Tuning a helical minibinder against a small secreted fungal protein

The surface this binder covers is a patch of strands and loops where aromatic side chains lie among small polar ones. It belongs to a small secreted protein from the leotiomyceta fungi, and the sequence may be just one domain. The structures here are computer models, and every effect on binding is predicted from them rather than measured.

Target sequence: MHFPTVAVFAALLSGSALAAPAANVKSMAVASTTWTIENTRRACKANDCTWTFSVNTGSSNTPCTFHTKSTGSALPSRANGEAQTCGPYTVTSSWSGQFGEGNGFTTLAVVNRSSKQIVWPAYTDKQLAKAVVVKPNQNYPVQALP

Starting binder, 89 residues: MSELEKLLLKVIEEIVELAESEDKDEELTYELERLKGLAFPIIGEIEDESPLARKLAEDLKEASNDEIIEAFKKYKEEFEKEEEEEEEQ

Predicted complex (target, then binder):
């Protein structure tokens, strides 16, 4: 029988209540981190929308420029954005009209491949209208890439 | 309910539906993350005017992935109740 884990736990519990409760305390699991996506703006002209925003991790602040493009009469604001690099980040986007007319939205994926972290910022077409800067800045939980 | 609150409820309904799907593949997982990303900014936009959105925002701070889904399930019911009460007036 491999050392019965129960016997070891029982000895630890009975033997260390006074002497080492702090010594047996594990570090708390890392709480969710947030990145702030700052000053997001989408300006569209002809078949190109230019997105500008900054990625603020608390320790860095990286300005980004990102483009979505369309052809013909298609709106570039409804076009998906192919991967583009911004500092340590790779950015893609997709537009969806799944919630009906007037409720279109774009989701960005902002990935740091070195740290294997991602955030999923999203903005409605109404928030982005007339190329206004989105306020207040948006906070997003950082998730791990697999 | 405001138009943004109605949109938030639709987004939450879809999030809960996808989260309860048993055989999620990469496509469904990607879609779930996209919708979670949409919900957060809508919540932030309306939290000053919607008590339910404010409480949801508070519950979502520092929530783990599992806790996020549970919060959406809880507040889905609360928003549906508010919508139903409005229709009865």
């Amino acid at each position: 029988m491999h050392f019965p884990t129960v016997a070891v736990f029982a000895a630890l519990l009975s033997g260390s209540a006074l002497a080492a409760p702090a010594a047996n305390v594990k570090s708390m699991a890392v709480a969710s981190t947030t990145w702030t996506i700052e000053n997001t703006r989408r300006a569209c002209k002809a078949n190109d929308c230019t997105w500008t925003f900054s990625v603020n991790t608390g320790s860095s602040n990286t300005p980004c420029t990102f483009h979505t493009k369309s052809t013909g009469s298609a709106l570039p604001s409804r076009a998906n954005g192919e991967a583009q690099t911004c500092g340590p980040y790779t950015v893609t986007s997709s537009w969806s009209g799944q919630f009906g007319e007037g409720n279109g939205f774009t989701t960005l994926a902002v990935v740091n491949r070195s740290s294997k972290q991602i955030v999923w910022p999203a903005y409605t077409d109404k928030q982005l209208a007339k190329a206004v800067v989105v306020k207040p800045n948006q906070n997003y939980p950082v998730q791990a890439l697999p | 309910m405001s138009e943004l609150e109605k949109l938030l409820l639709k987004v939450i309904e879809e999030i809960v539906e996808l989260a309860e799907s048993e055989d999620k593949d990469e496509e469904l997982t990607y879609e779930l993350e996209r919708l979670k990303g949409l919900a957060f900014p809508i919540i932030g936009e309306i939290e000053d005017e919607s008590p339910l959105a404010r409480k949801l925002a508070e519950d979502l701070k520092e929530a783990s992935n599992d806790e996020i889904i549970e919060a959406f399930k809880k507040y889905k019911e609360e928003f549906e109740k508010e919508e139903e009460e409005e229709e009865e007036q």

At the outset, binder helix 1 lays Leu7, Lys10, Val11 and Glu14 against target Phe99, while helix 2 spans target Phe99, Phe105, Trp120 and Pro141. All mutations are in the binder. Each candidate is built on the running best and compared with it.

1. Q: What does E33W/L38H, in helix 2, do? A: It is predicted to be harmful, and no reliable binding pose emerges. Binder Glu33 lies against target Trp120 and hydrogen-bonds to Gln143, while binder Leu38 nestles among target Phe99, Phe105 and Ala122. Tryptophan may be too bulky, or histidine too polar for its greasy surroundings; the pair cannot tell us which.

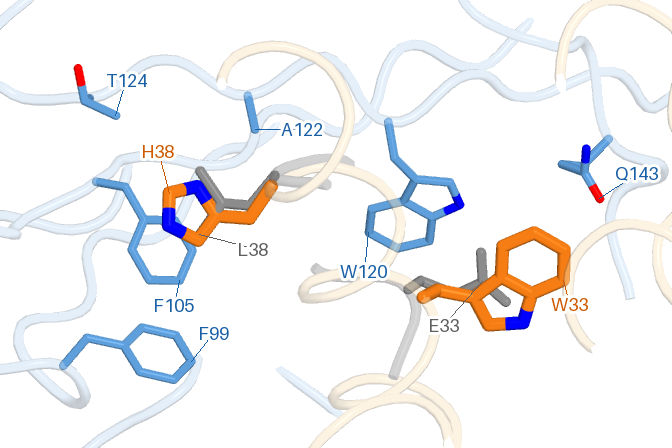
E33W/L38H near target Phe99, Phe105, Trp120 and Gln143, with old side chains in gray, new ones in orange and target residues in blue. Only one of the repeated predictions is pictured each time, with dashes for its possible hydrogen bonds; the discussion ignores those that don't recur across predictions.

2. Q: How does L38M/P41F fare? A: We expect reduced affinity. Methionine keeps position 38 hydrophobic but makes it more flexible, and a large ring replaces binder Pro41, which touches target Gln138. With no dependable pose to inspect, neither mutation can be singled out.

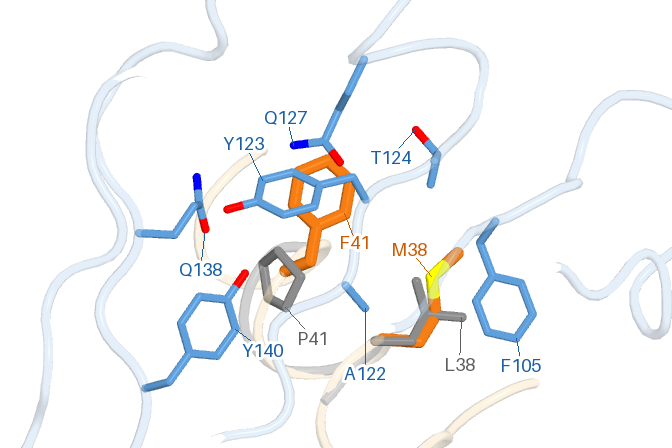
L38M/P41F laid onto the earlier pose, near target Phe105, Ala122, Tyr123 and Gln138.

3. Q: What if we shorten an acidic side chain with E33D? A: The change is predicted to be harmless, though no gain. The binder shifts, and its Asp33 keeps no steady contact with target Trp120 or Gln143. Those contacts therefore seem dispensable, at least when the residue stays acidic. The starting design remains the running best.

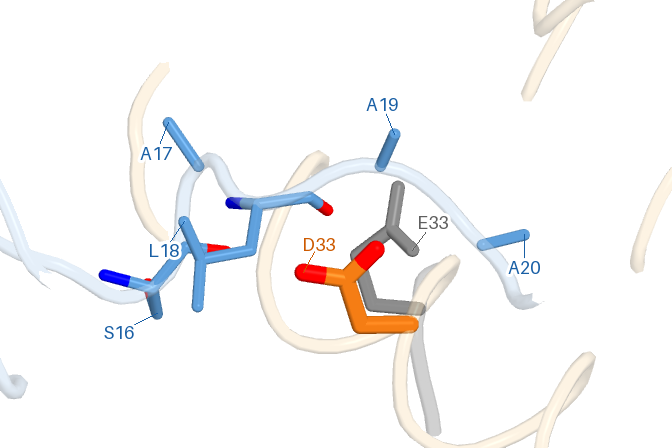
E33D with the old binder laid onto the new pose, near target Ser16 through Ala20.

4. Q: What comes of K10F/Y30F/R34F, across helices 1 and 2? A: The trio is predicted to be harmful, leaving the pose uncertain. Binder Lys10 rests on target Phe99 and binder Tyr30 on target Trp120. Binder Arg34 hydrogen-bonds to target Ser94 and lies along Phe105 and Thr107. Phenylalanine cannot supply that bond, one possible cost among several.

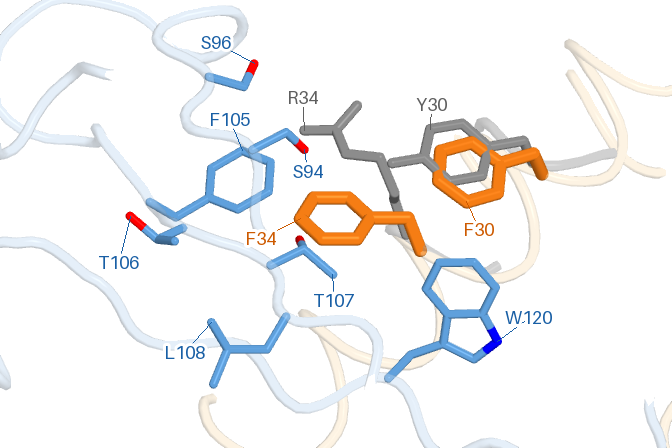
Y30F and R34F laid onto the earlier pose, near target Ser94, Phe105, Thr107 and Trp120.

5. Q: And P41L/N65Q, in helices 2 and 4? A: This pair is expected to enhance affinity and becomes the running best. Binder Leu41 keeps proline's contact with target Gln138 and adds Ala122, Tyr123 and Gln127. Binder Gln65 hydrogen-bonds to target Gln143, where asparagine had no steady partner. The pose shifts: binder Arg34 trades target Phe105 for Trp120, and binder Glu14 leaves target Phe99. Leucine plausibly offers both more hydrophobic surface and a more regular helix, but the credit belongs to the pair.

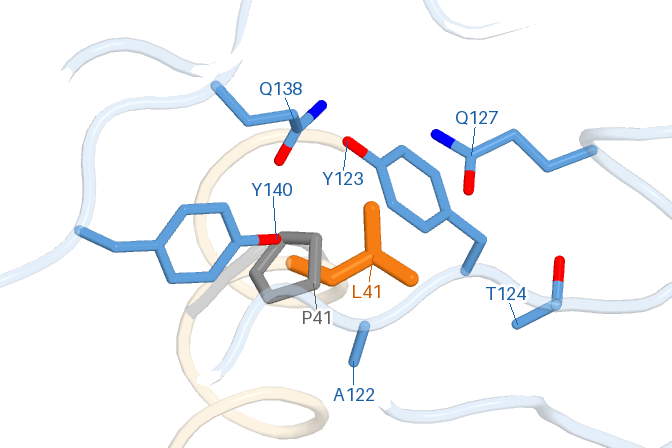
P41L beside target Ala122, Tyr123, Gln127 and Gln138.

6. Q: What follows from L38I/E62D, in helix 2 and a loop? A: A large drop in affinity is expected, with no trustworthy pose. Binder Glu62 only grazes target Ala31, whereas binder Leu38 sits against target Phe99 and Phe105. Isoleucine branches close to the backbone and may fit there poorly, although the loop mutation could also contribute.

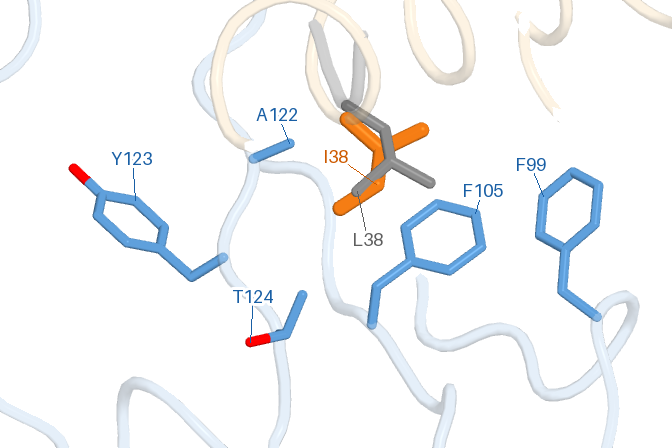
L38I laid onto the earlier pose, near target Phe99, Phe105 and Ala122.

7. Q: Where does L7I/E45N/Q65L take us? A: It is predicted to be very harmful, and the binder finds no convincing placement. Binder Leu7 touches target Phe99 and Asn103, while binder Glu45 and Gln65 hydrogen-bond to target Gln127 and Gln143, respectively. Asparagine may fall short of its partner, and leucine has no polar tip, but we cannot apportion the loss.

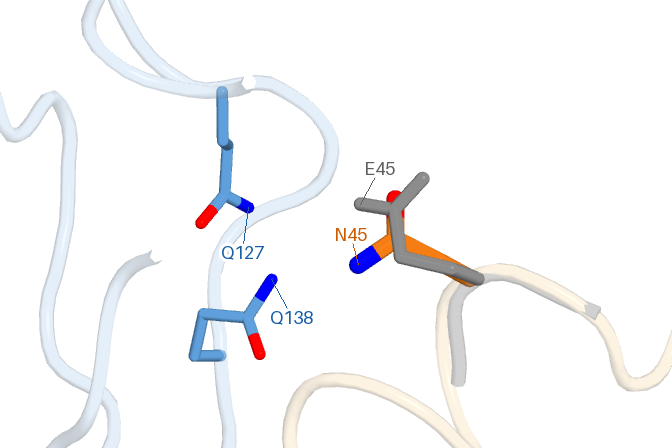
E45N laid onto the earlier pose, near target Gln127 and Gln138.

8. Q: What about E33Y/L41P? A: Affinity is expected to fall, and the pose becomes doubtful. Restoring proline removes the leucine that reaches target Ala122, Tyr123 and Gln127, while tyrosine puts a ring in place of the acid beside target Trp120. Either could be responsible.

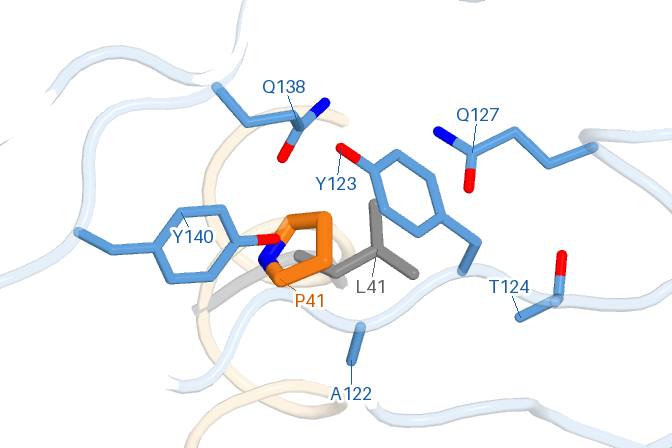
L41P laid onto the earlier pose, near target Ala122, Tyr123, Gln127 and Gln138.

9. Q: How does helix 2 respond to L35P/K36G/L38M? A: The prediction is severe harm, with no settled pose. Binder Leu35 and Leu38 both press on target Phe99, and binder Lys36 just brushes target Gln143. Proline interrupts backbone hydrogen bonding and glycine adds flexibility, so side by side they may unsettle the main binding helix. Methionine's own effect stays unknown.

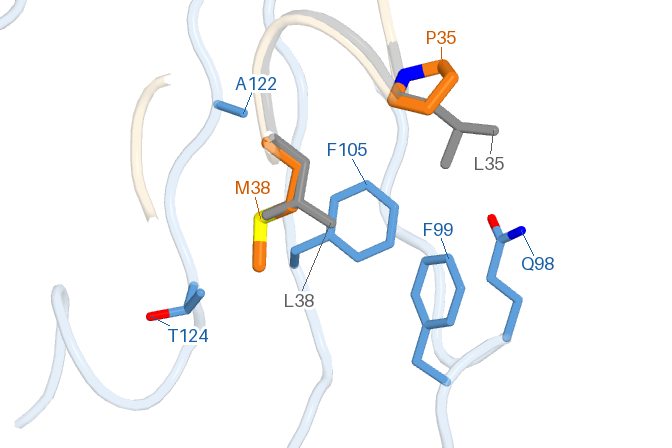
L35P and L38M laid onto the earlier pose, near target Gln98, Phe99 and Phe105.

10. Q: What does R34H do by itself? A: It is expected to reduce affinity, and no reliable pose results. Binder Arg34 stretches across target Ser94, Thr107 and Trp120. Histidine is shorter, stiffer and usually uncharged, which suggests that this position wants reach, positive charge or both.

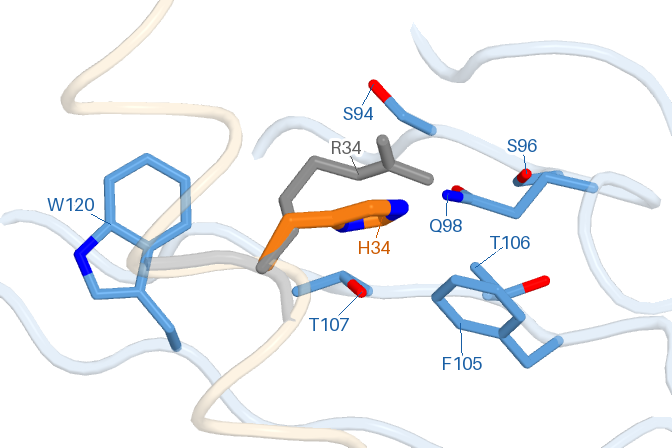
R34H laid onto the earlier pose, near target Ser94, Thr107 and Trp120.

11. Q: What happens with F40K? A: It is predicted to be strongly harmful, leaving the binder without a clear placement. In the running best, binder Phe40 leans on target Tyr140 and Pro141. A flat ring suits those neighbours, and charged lysine is probably a poor substitute while the pose relies on that contact.

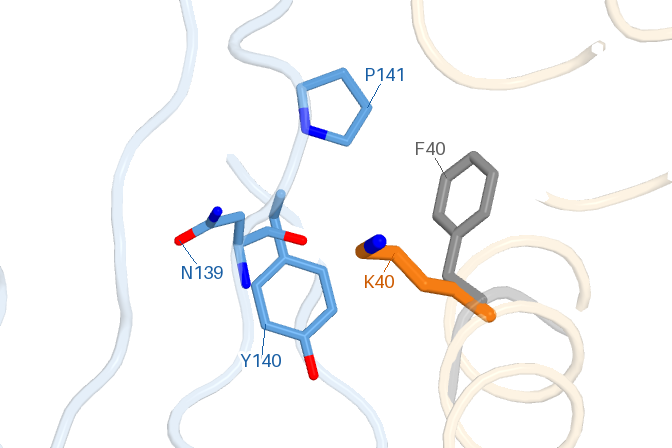
F40K near target Asn139, Tyr140 and Pro141.

12. Q: What is the effect of L38F? A: It is predicted to be helpful, giving a new running best. Binder Phe38 retains leucine's contacts with target Phe99, Phe105 and Ala122 and adds Thr124. A larger nonpolar ring plausibly fills this aromatic patch better. The pose also moves: binder Phe40 leaves target Tyr140, binder Gln65 leaves target Gln143, and binder Glu26 and Tyr30 meet target Ala10 and Val6, respectively.

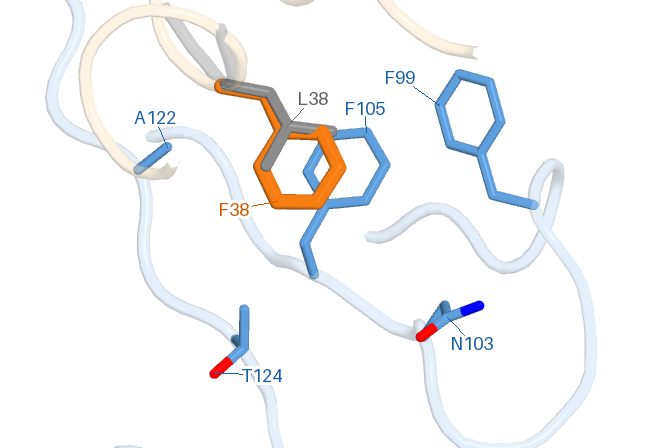
L38F with the old binder laid onto the new pose, near target Phe99, Phe105, Ala122 and Thr124.

13. Q: How does E33I compare? A: Affinity is expected to drop sharply. Binder Ile33 still touches target Trp120 but cannot hydrogen-bond to Gln143. In the shifted pose, binder Tyr30 and Arg34 lose target Trp120 and binder Phe38 loses target Thr124, although Arg34 gains a bond to target Ser94 and contact with Phe105. Since aspartate gave up the Gln143 bond harmlessly, the trouble may instead be the missing charge or the branched shape.

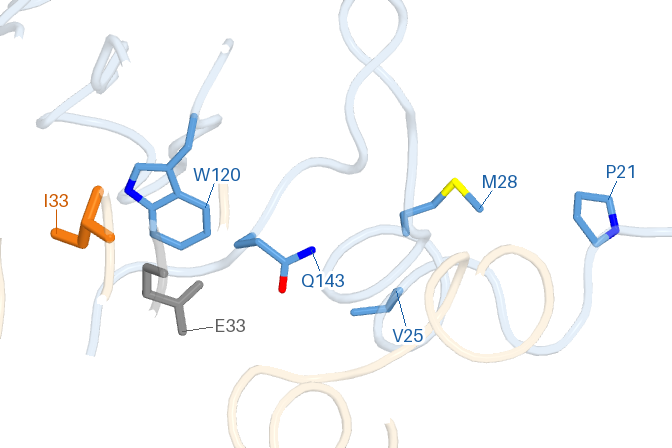
E33I near target Val25, Met28, Trp120 and Gln143.

14. Q: What do we get from E33V/F40V? A: Substantial harm is predicted, with no dependable pose. Valine removes the acid facing target Trp120 and Gln143, and also the ring now touching target Met28 and Pro141. The outcome echoes isoleucine at position 33, but valine is a poor helix former and could hurt at either site.

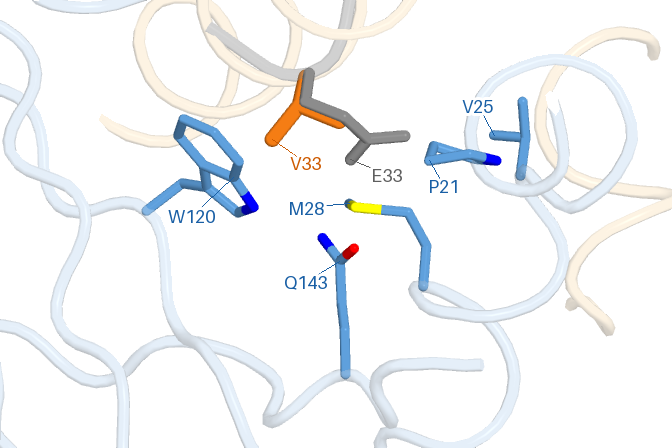
E33V laid onto the earlier pose, near target Met28, Trp120 and Gln143.

15. Q: What does Q65D do in helix 4? A: It is expected to enhance affinity and takes over as the running best. Binder Gln65 no longer has a steady partner, whereas Asp65, in a shifted pose, touches target Ala19 and hydrogen-bonds to its backbone. A carboxylate is a good acceptor for a backbone NH, which may explain the gain.

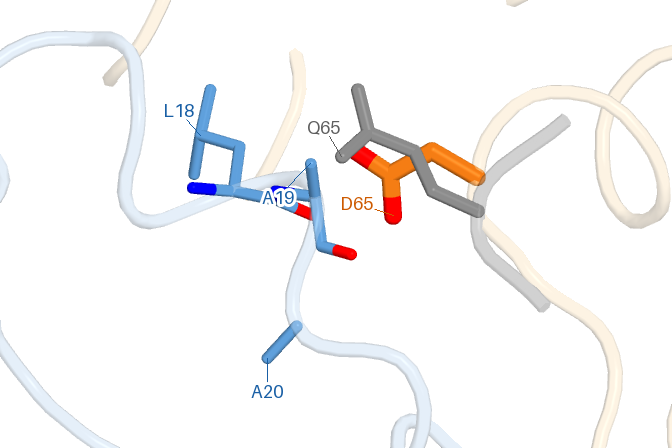
Q65D with the old binder laid onto the new pose, near target Leu18, Ala19 and Ala20.

16. Q: What results from R34K/G37S/F40K? A: The combination is predicted to be helpful and is carried forward. Binder Lys34 keeps arginine's contacts with target Ser94 and Thr107, exchanges a backbone hydrogen bond with Thr107 for a bond to Ser94, and reaches Trp120. Where glycine only skimmed the target, binder Ser37 rests on target Trp120 and hydrogen-bonds to its backbone. Binder Lys40 merely grazes target Pro141, but Phe40 has already lost its steady contacts, perhaps explaining why a mutation that hurt earlier is now accommodated. As the pose shifts, binder Tyr30 gains target Pro146 and loses a bond to Ser94, binder Thr29 leaves target Leu13, and binder Phe38 leaves target Thr124. No single mutation can claim the gain.

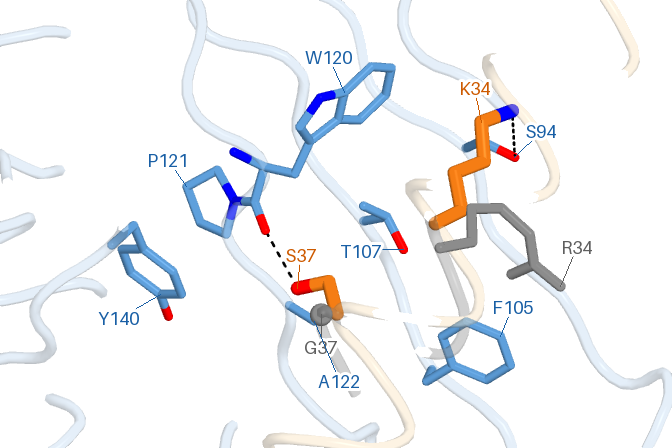
R34K and G37S near target Ser94, Thr107, Trp120 and Ala122.

Candidate 16 is the best overall. It carries R34K/G37S/L38F/F40K/P41L/N65D relative to the start, is predicted to bind far better, and has a confidently modelled interface.

Final binder: MSELEKLLLKVIEEIVELAESEDKDEELTYELEKLKSFAKLIIGEIEDESPLARKLAEDLKEASDDEIIEAFKKYKEEFEKEEEEEEEQ

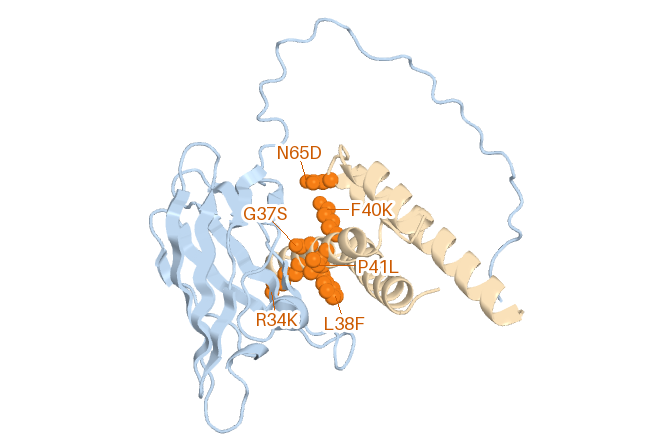
The whole final complex, with the target in pale blue, the binder in pale orange and side chains that differ from the start as orange spheres.

So what does this target want from a binder? The predictions favor hydrophobic cover for target Phe99 and Phe105. Phenylalanine at binder position 38 has the most direct support, with Leu7, Lys10, Val11 and Leu35 also gathered around target Phe99. Binder Leu41, adopted as part of a pair, extends the cover to target Ala122 and Tyr123.

Around target Trp120, the models favor side chains that both pack and hydrogen-bond: binder Tyr30, an acid at 33, a long, flexible basic residue at 34 and a small hydroxyl at 37. Aspartate is favored at binder position 65, although its contact with target Ala19 does not persist in the final model.

The predictions argue against branched hydrophobic residues at 33 and histidine at 34. More tentatively, because these came with other mutations, they disfavor rings at 33, histidine, methionine or isoleucine at 38, and helix breakers in the middle of helix 2. Position 40 appears to depend on the pose, so keep its ring for as long as it rests against the target.